Designing a minibinder against a DUF4382 domain-containing protein

The target is a DUF4382 domain-containing protein from the Bacteroidota/Chlorobiota group.

Target sequence: MSTMQRLLRYAGSGLLALALASCAEETGPETTVVNAKVDGVLFTSQVVTNLHATSSLRFTAVQAATSDTIVIDMPKIQGTGSLVIGGKGGVVAEYRAPGKYFTSIDTLNSVQGSVELSQFDDKGAVGIFTFQAYQNKDANGEIVVVNEGSFSIKF

Starting binder sequence: SEQEIRALRQFRAVFKRAIETEDFSEAMANLGEILRDNEGLSFATLDVVFQVKKVINKESKKGTEEGKRIIKEALSEGIPMLEELLEAAKAQ

Structure prediction before any mutation:
């Protein structure tokens, strides 16, 4: 499989994530699910812990079969719209797998990704995301790419 | 946006230079600098850049000619994707 075929899958996945988010927005999320691709491999989780307040959300999504984990921490949400992961945005993302820990925290304060929130209210949170992360906060360490991310979280 | 147009041009220039020079360490540093200087880039732009960075990171550590070939292929395939995104950003 060429590297280009991986890159081309991006557009189709974005449309699917938007369709799912639209359905959830009318009544708020009915169930809780997080989906993504981690270096091209499907991740899905229905085991999601969330800590939310009026303007903040941290969720921890565990894929039960593997114990692989995605965390996104959004400490300052100002309504729906875009949030920057890394850089000056304050959003932190993590990917954890057995023996491996990846974080978007980076000593150069570069942009590591983005979240697009379509719903955040007393009923739940819905959005999409993409990010890269470095093993053990090392800019020269292994990189994981987590893309085609979506969350629908009932509060 | 004008910021995204500028960033896309910069990313494309880094990809082209990396193909010509095979200095992938320089390429990684320059990609990081563009990402540090530009917030609010689209998901599509970020995904292209992150996938190329992943390939460079993985394959450059091997220190092999096959690794260099794979990196150059990813960079070459990424250029037309950046050009499509650039045209889309200009149409806004």
């Amino acid at each position: 499989m060429s590297t280009m075929q991986r890159l081309l899958r991006y557009a189709g996945s974005g449309l699917l994530a938007l369709a799912l988010a639209s359905c959830a927005e009318e009544t708020g999320p009915e169930t809780t699910v997080v989906n993504a691709k981690v270096d091209g491999v499907l991740f899905t989780s229905q085991v999601v812990t969330n800590l939310h307040a009026t303007s903040s959300l941290r969720f921890t999504a565990v894929q039960a079969a593997t114990s692989d984990t995605i965390v996104i921490d959004m400490p300052k949400i100002q309504g729906t719209g875009s949030l920057v992961i890394g850089g000056k945005g304050g959003v932190v993302a993590e990917y954890r797998a057995p023996g491996k820990y990846f974080t978007s925290i980076d000593t150069l304060n570069s942009v590591q990704g983005s979240v697009e929130l379509s719903q955040f209210d007393d009923k739940g949170a819905v959005g999409i995301f993409t990010f890269q992360a470095y093993q053990n906060k090392d800019a020269n360490g292994e990189i994981v790419v987590v893309n085609e991310g979506s969350f629908s979280i009932k509060f | 946006s004008e910021q995204e147009i500028r960033a896309l041009r910069q990313f494309r220039a880094v990809f082209k230079r990396a193909i010509e020079t095979e200095d992938f360490s320089e390429a990684m540093a320059n990609l990081g600098e563009i990402l540090r200087d530009n917030e609010g880039l689209s998901f599509a732009t970020l995904d292209v850049v992150f996938q190329v960075k992943k390939v460079i990171n993985k394959e450059s550590k091997k220190g092999t000619e096959e690794g260099k070939r794979i990196i150059k292929e990813a960079l070459s395939e990424g250029i037309p994707m950046l050009e499509e995104l650039l045209e889309a950003a200009k149409a806004q």

Every structure and binding outcome here is a computed prediction, not a measurement.

Q: In round 1, does F43K, in binder helix 3, leave the target bound more firmly than the starting design does?

A: No, far less firmly, by prediction. Binder Phe43 lies across target strand residues Ser114, Val115, Glu116, Ile128, Phe129 and Thr130, while lysine reaches only Thr130. A charged tip probably suits this patch poorly. The starting design remains the incumbent, the best so far.

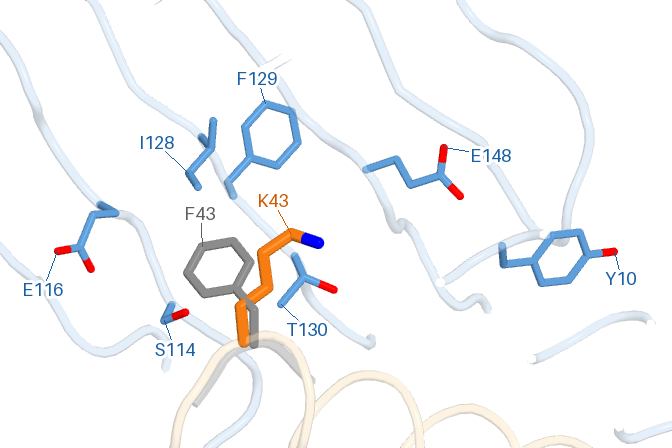
F43K near target Ile128, Phe129 and Thr130, with the old side chain gray, the new one orange and target residues blue. Only one of the repeated predictions is pictured each time, with dashes for its possible hydrogen bonds; the text follows the consensus of the predictions, so the two can differ.

Q: Before E77N, in helix 4, goes on the order sheet, does it hurt binding?

A: No, it is predicted to be essentially neutral. Binder Glu77 touches target Met4 and hydrogen-bonds to its backbone. Asparagine makes no lasting contact, so that link seems dispensable. The incumbent stays.

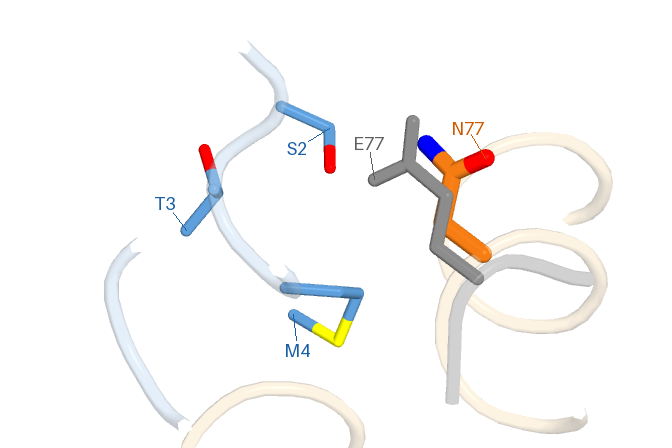
E77N beside target Ser2, Thr3 and Met4.

Q: What does E77D, at the same site, do to target engagement?

A: Probably nothing. Aspartate keeps the charge but is shorter, and it too lets go of target Met4, again suggesting that this contact contributes little. Binder Glu77 is retained.

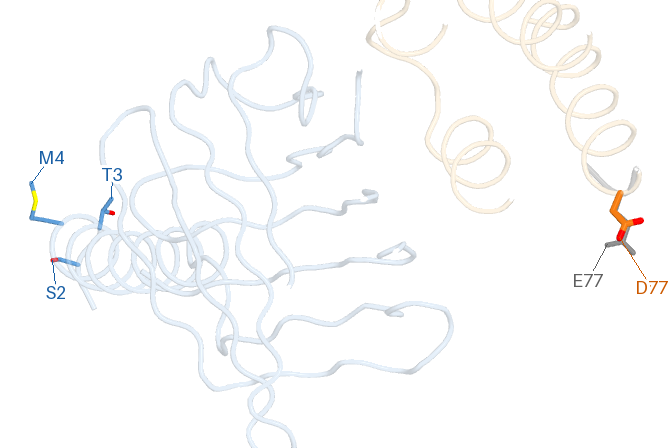
E77D with target Ser2, Thr3 and Met4.

Q: Would E39D, in the loop before helix 3, with A44V and D47V in that helix, raise or lower binding?

A: Lower it, the prediction says. Binder Glu39 rests against target Val84 and Val111 and bonds to the Lys88 backbone, whereas aspartate only brushes the valines. Binder position 44 stays marginal, grazing target Leu7 instead of Tyr10. Binder Val47 touches target Thr130 but lacks Asp47's hydrogen bond to it. Lost polar contacts may be the cost, though no replacement is isolated. None is kept.

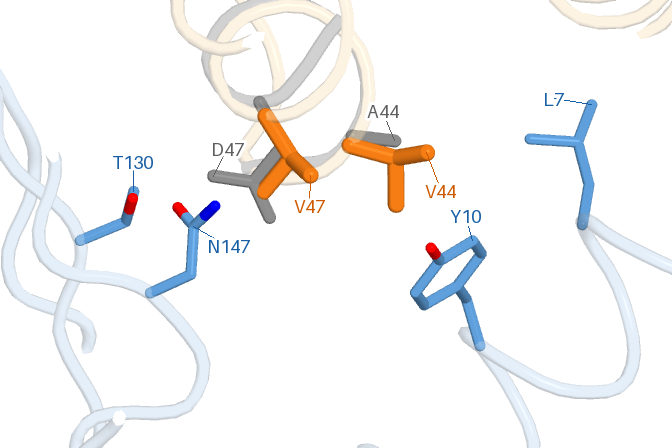
D47V and A44V near target Leu7, Tyr10 and Thr130.

Q: How do L35T, in helix 2, F43Y and E77I together affect recognition of the target?

A: Predicted recognition suffers greatly. In the incumbent, Leu35 skims target Ser110 and Val111, Phe43 covers the strand patch, and Glu77 meets target Met4. The variant cannot be placed reliably on the target, so its contacts offer no explanation. It is set aside.

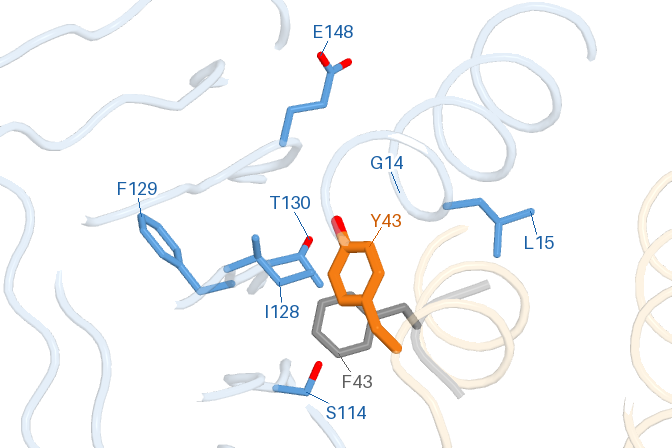
F43Y with target Ser114, Ile128, Phe129 and Thr130.

Q: Should I worry about what D47E alone does to binding?

A: Yes, binding is predicted to worsen. Binder Asp47 hydrogen-bonds to target Thr130 and touches Tyr10. Glutamate lies against target Thr130 and Asn147 without that bond. Valine also lacks it in round 4, suggesting that aspartate's short reach places the acid well. Asp47 stays.

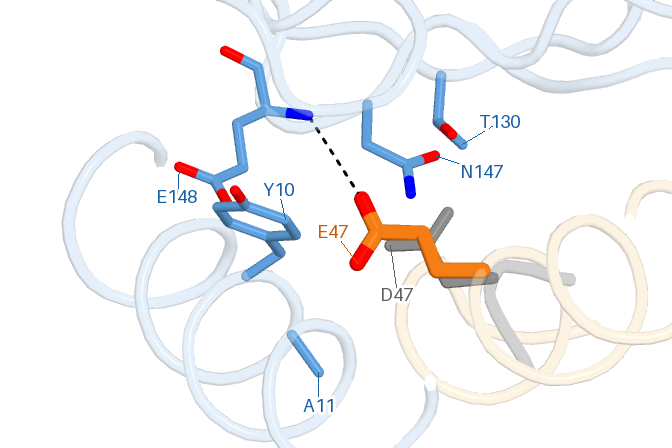
D47E near target Tyr10, Thr130 and Asn147.

Q: Does F43M with M81L, in helix 4, hold the target more firmly than the incumbent does?

A: Yes, more firmly, as modelled. Binder Met43 covers the same target residues as phenylalanine, and its flexible, nonpolar chain may fit them more comfortably. Binder Leu81 gives up Met81's contacts with target Leu7 and Leu8 and just grazes Met4, while binder Leu46 gains target Val111. Neither replacement can take sole credit, and both enter the new incumbent.

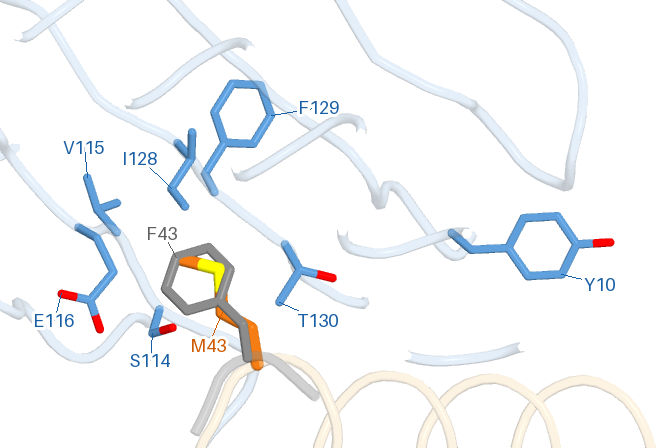
F43M against target Ser114, Val115, Glu116, Ile128, Phe129 and Thr130.

Q: Before I order M43Y, does it hurt binding?

A: Yes, predicted binding suffers badly. Tyrosine adds hydrogen bonds to the backbones of target Phe129 and Glu148, but abandons methionine's contacts with Ser114, Val115 and Glu116. Covering the whole patch appears to matter more than adding polar bonds. Binder Met43 stays.

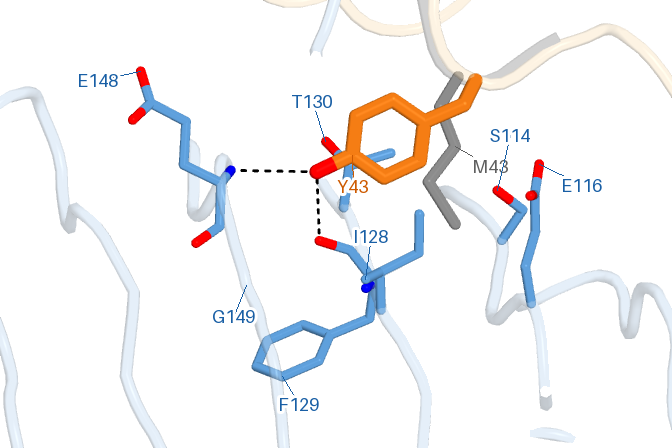
M43Y near target Ser114, Glu116, Phe129 and Glu148.

Q: What consequence does L85I, in helix 4, have for engagement?

A: Probably none. Binder Leu85 touches target Met4, and isoleucine has no persistent partner. As at binder position 77, losing Met4 seems to cost little. The incumbent is unchanged.

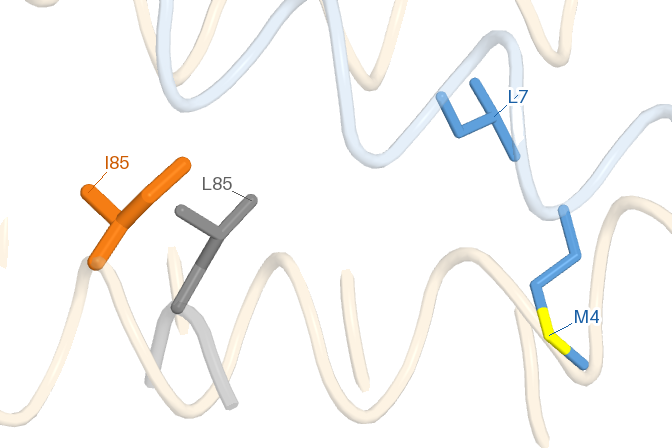
L85I with target Met4 and Leu7.

Q: Would G32R, in helix 2, be expected to raise or lower binding?

A: Raise it, by prediction. Binder Gly32 scarcely reaches target Ser110. Arginine extends along that target loop, forming a salt bridge with Asp106, hydrogen-bonding to Thr107 and leaning on Leu108. Its length and charged tip plausibly recruit surface that glycine cannot. G32R joins the incumbent.

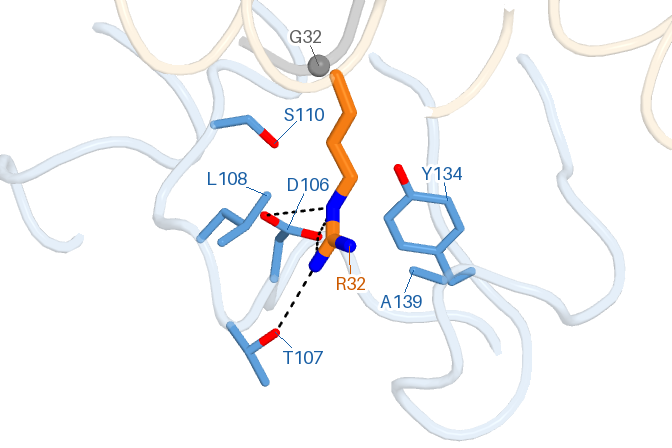
G32R beside target Asp106, Thr107 and Leu108.

Q: Could you explain the effect of R17K, in helix 1, and Q51E, in helix 3, on recognition?

A: Computed recognition looks essentially the same. Binder position 17 has no stable target contact with either side chain. Binder Gln51 grazes target Tyr10, Val145 and Asn147, while glutamate meets Thr3 instead. Both sites seem peripheral, and neither replacement is kept from this round.

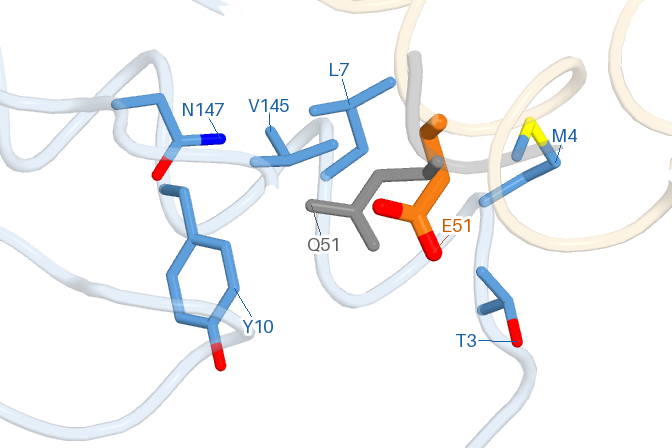
Q51E near target Thr3, Tyr10, Val145 and Asn147.

Q: Should I worry about combining Q51E, K53Q and N57S along helix 3?

A: No, this is predicted to enhance binding. Binder Lys53 touches target Gln132 and bonds to Tyr134, whereas glutamine hydrogen-bonds to Gln132 itself. Binder Asn57 bonds to the backbones of target Gly141 and Ile143; the smaller serine bonds to those of Asn140 and Gly141, still touching Ile143. Binder Glu51 has no lasting contact, while binder Arg32 and Leu35 gain contacts with target Ser110. Given round 11, the rearranged bonds at 53 and 57 are the likelier cause, though neither is isolated. All three replacements carry forward.

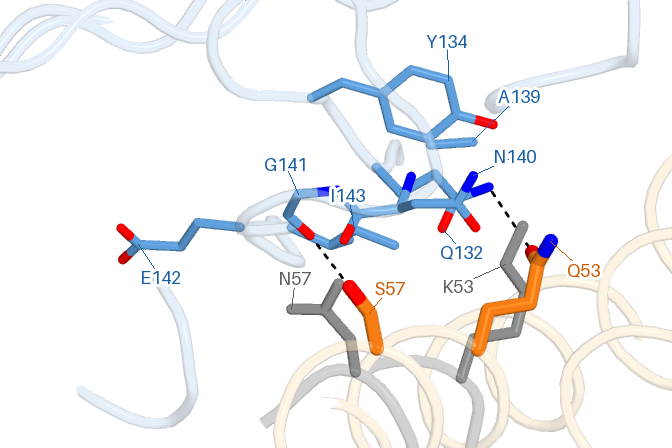
N57S and K53Q near target Gln132, Tyr134, Asn140, Gly141 and Ile143.

Q: Does R36S, in helix 2, leave the target bound more firmly?

A: No, less firmly, as computed. Binder Arg36 rests on target Leu108, while serine only skims the loop from Leu108 to Val111, perhaps for lack of reach. Binder Leu35 also loses its contact with target Ser110 and its backbone hydrogen bond with Val111. Arg36 stays.

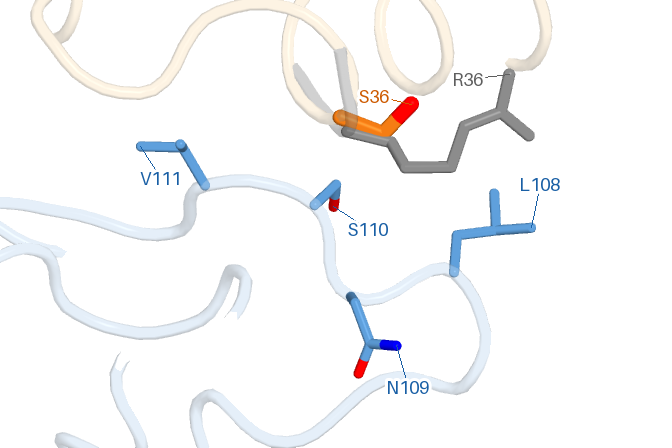
R36S beside target Leu108, Asn109, Ser110 and Val111.

Q: Before M43N goes on the order sheet, does it hurt binding?

A: Yes, predicted binding suffers. Asparagine hydrogen-bonds to target Ser114 and touches Thr130, but leaves the rest of methionine's patch uncovered. Again, a polar bond seems a poor exchange for broad packing. Binder Met43 is retained.

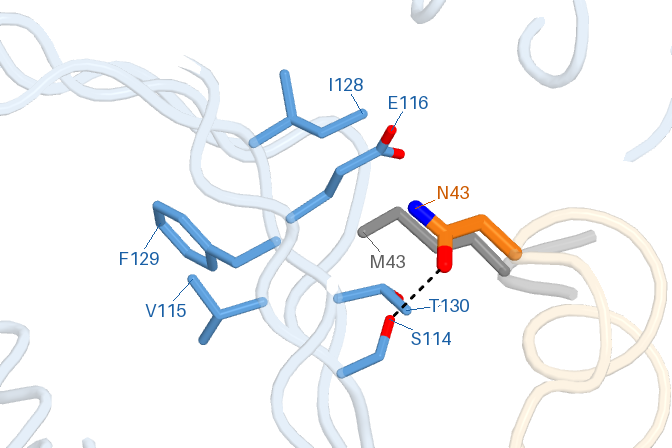
M43N with target Ser114, Ile128 and Thr130.

Q: What should P80A, in helix 4, do to engagement?

A: Probably nothing. Neither residue holds on to the target, although binder Leu46 loses touch with target Thr130. Alanine generally suits a helix better than proline, but no binding gain is predicted here. The incumbent stands.

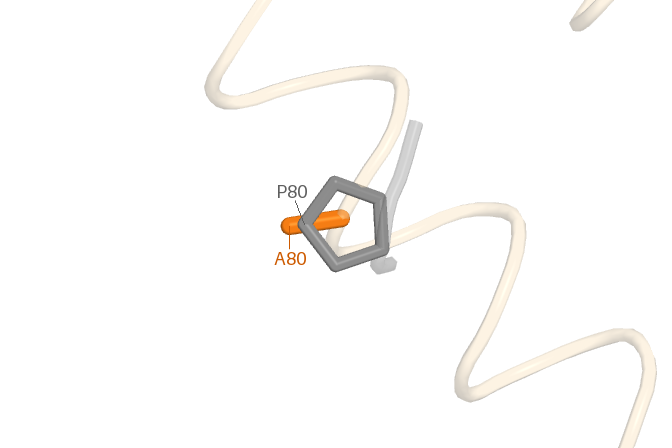
P80A, with no target residue close enough to be drawn.

Q: Would E39D with L46M, in helix 3, raise or lower binding?

A: Neither; binding is expected to stay about the same. Binder Asp39 keeps target Val84 but loses Val111 and the bond to Lys88. Binder Met46 keeps target Gly113 but loses Val111 and Thr130, while binder Asp47 gains target Asn147. The contacts do not explain why these losses are tolerated. The pair is not adopted.

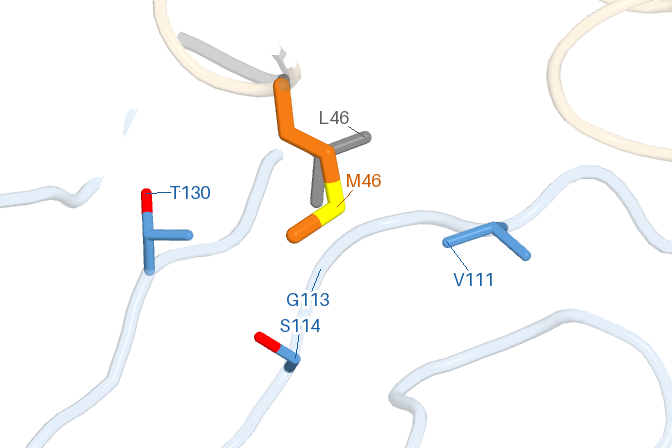
L46M near target Val111, Gly113 and Thr130.

Q: How does E39L affect the binder's recognition of the target?

A: Modelled recognition looks essentially the same. Leucine only brushes target Val84 and Val111 and lacks glutamate's bond to Lys88, suggesting that bond is optional. Binder Arg32 trades its salt bridge with target Asp106 for hydrogen bonds to Tyr134 and the Ala139 backbone. Binder Leu35 loses the same contacts as in round 13, so those losses alone may not explain that earlier decline. Glu39 stays.

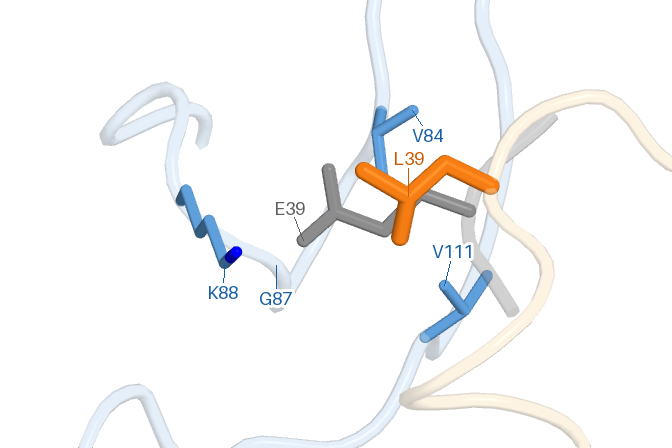
E39L near target Val84, Lys88 and Val111.

The best design overall is the incumbent from round 12, carrying G32R, F43M, Q51E, K53Q, N57S and M81L. It is predicted to bind far better than the start, with a confidently modelled interface.

Final binder sequence: SEQEIRALRQFRAVFKRAIETEDFSEAMANLREILRDNEGLSMATLDVVFEVQKVISKESKKGTEEGKRIIKEALSEGIPLLEELLEAAKAQ

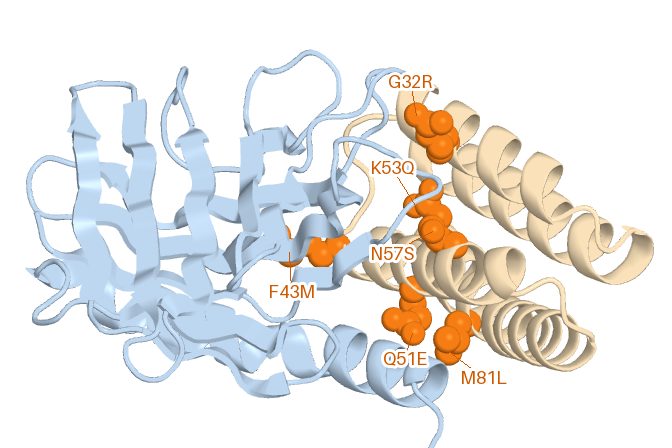
The final complex, with the target pale blue, the binder pale orange and side chains that differ from the start as orange spheres.

The predictions favor a binder that lays helix 3 across the target's strands. Binder position 43 wants a nonpolar side chain spanning target Ser114 to Glu116 and Ile128 to Thr130, as methionine and phenylalanine do. Position 47 favors aspartate bonded to target Thr130, and glutamine at 53 with serine at 57 is favored in combination with Glu51. Binder Phe50 against target Phe131 and Val145, binder Lys54 paired with target Asp39, and binder Lys61 bonded to target Asn140 also line the interface, though no round tests them.

On helix 2, the predictions favor long arginines at 32 and 36, reaching the target loop around Leu108. They are largely indifferent to the replacements tried at binder positions 17, 46, 77, 80 and 85 in the neutral rounds, and to leucine at 39. They argue against lysine, tyrosine or asparagine at 43, glutamate at 47 and serine at 36, and especially against giving up broad packing at 43 to gain a hydrogen bond.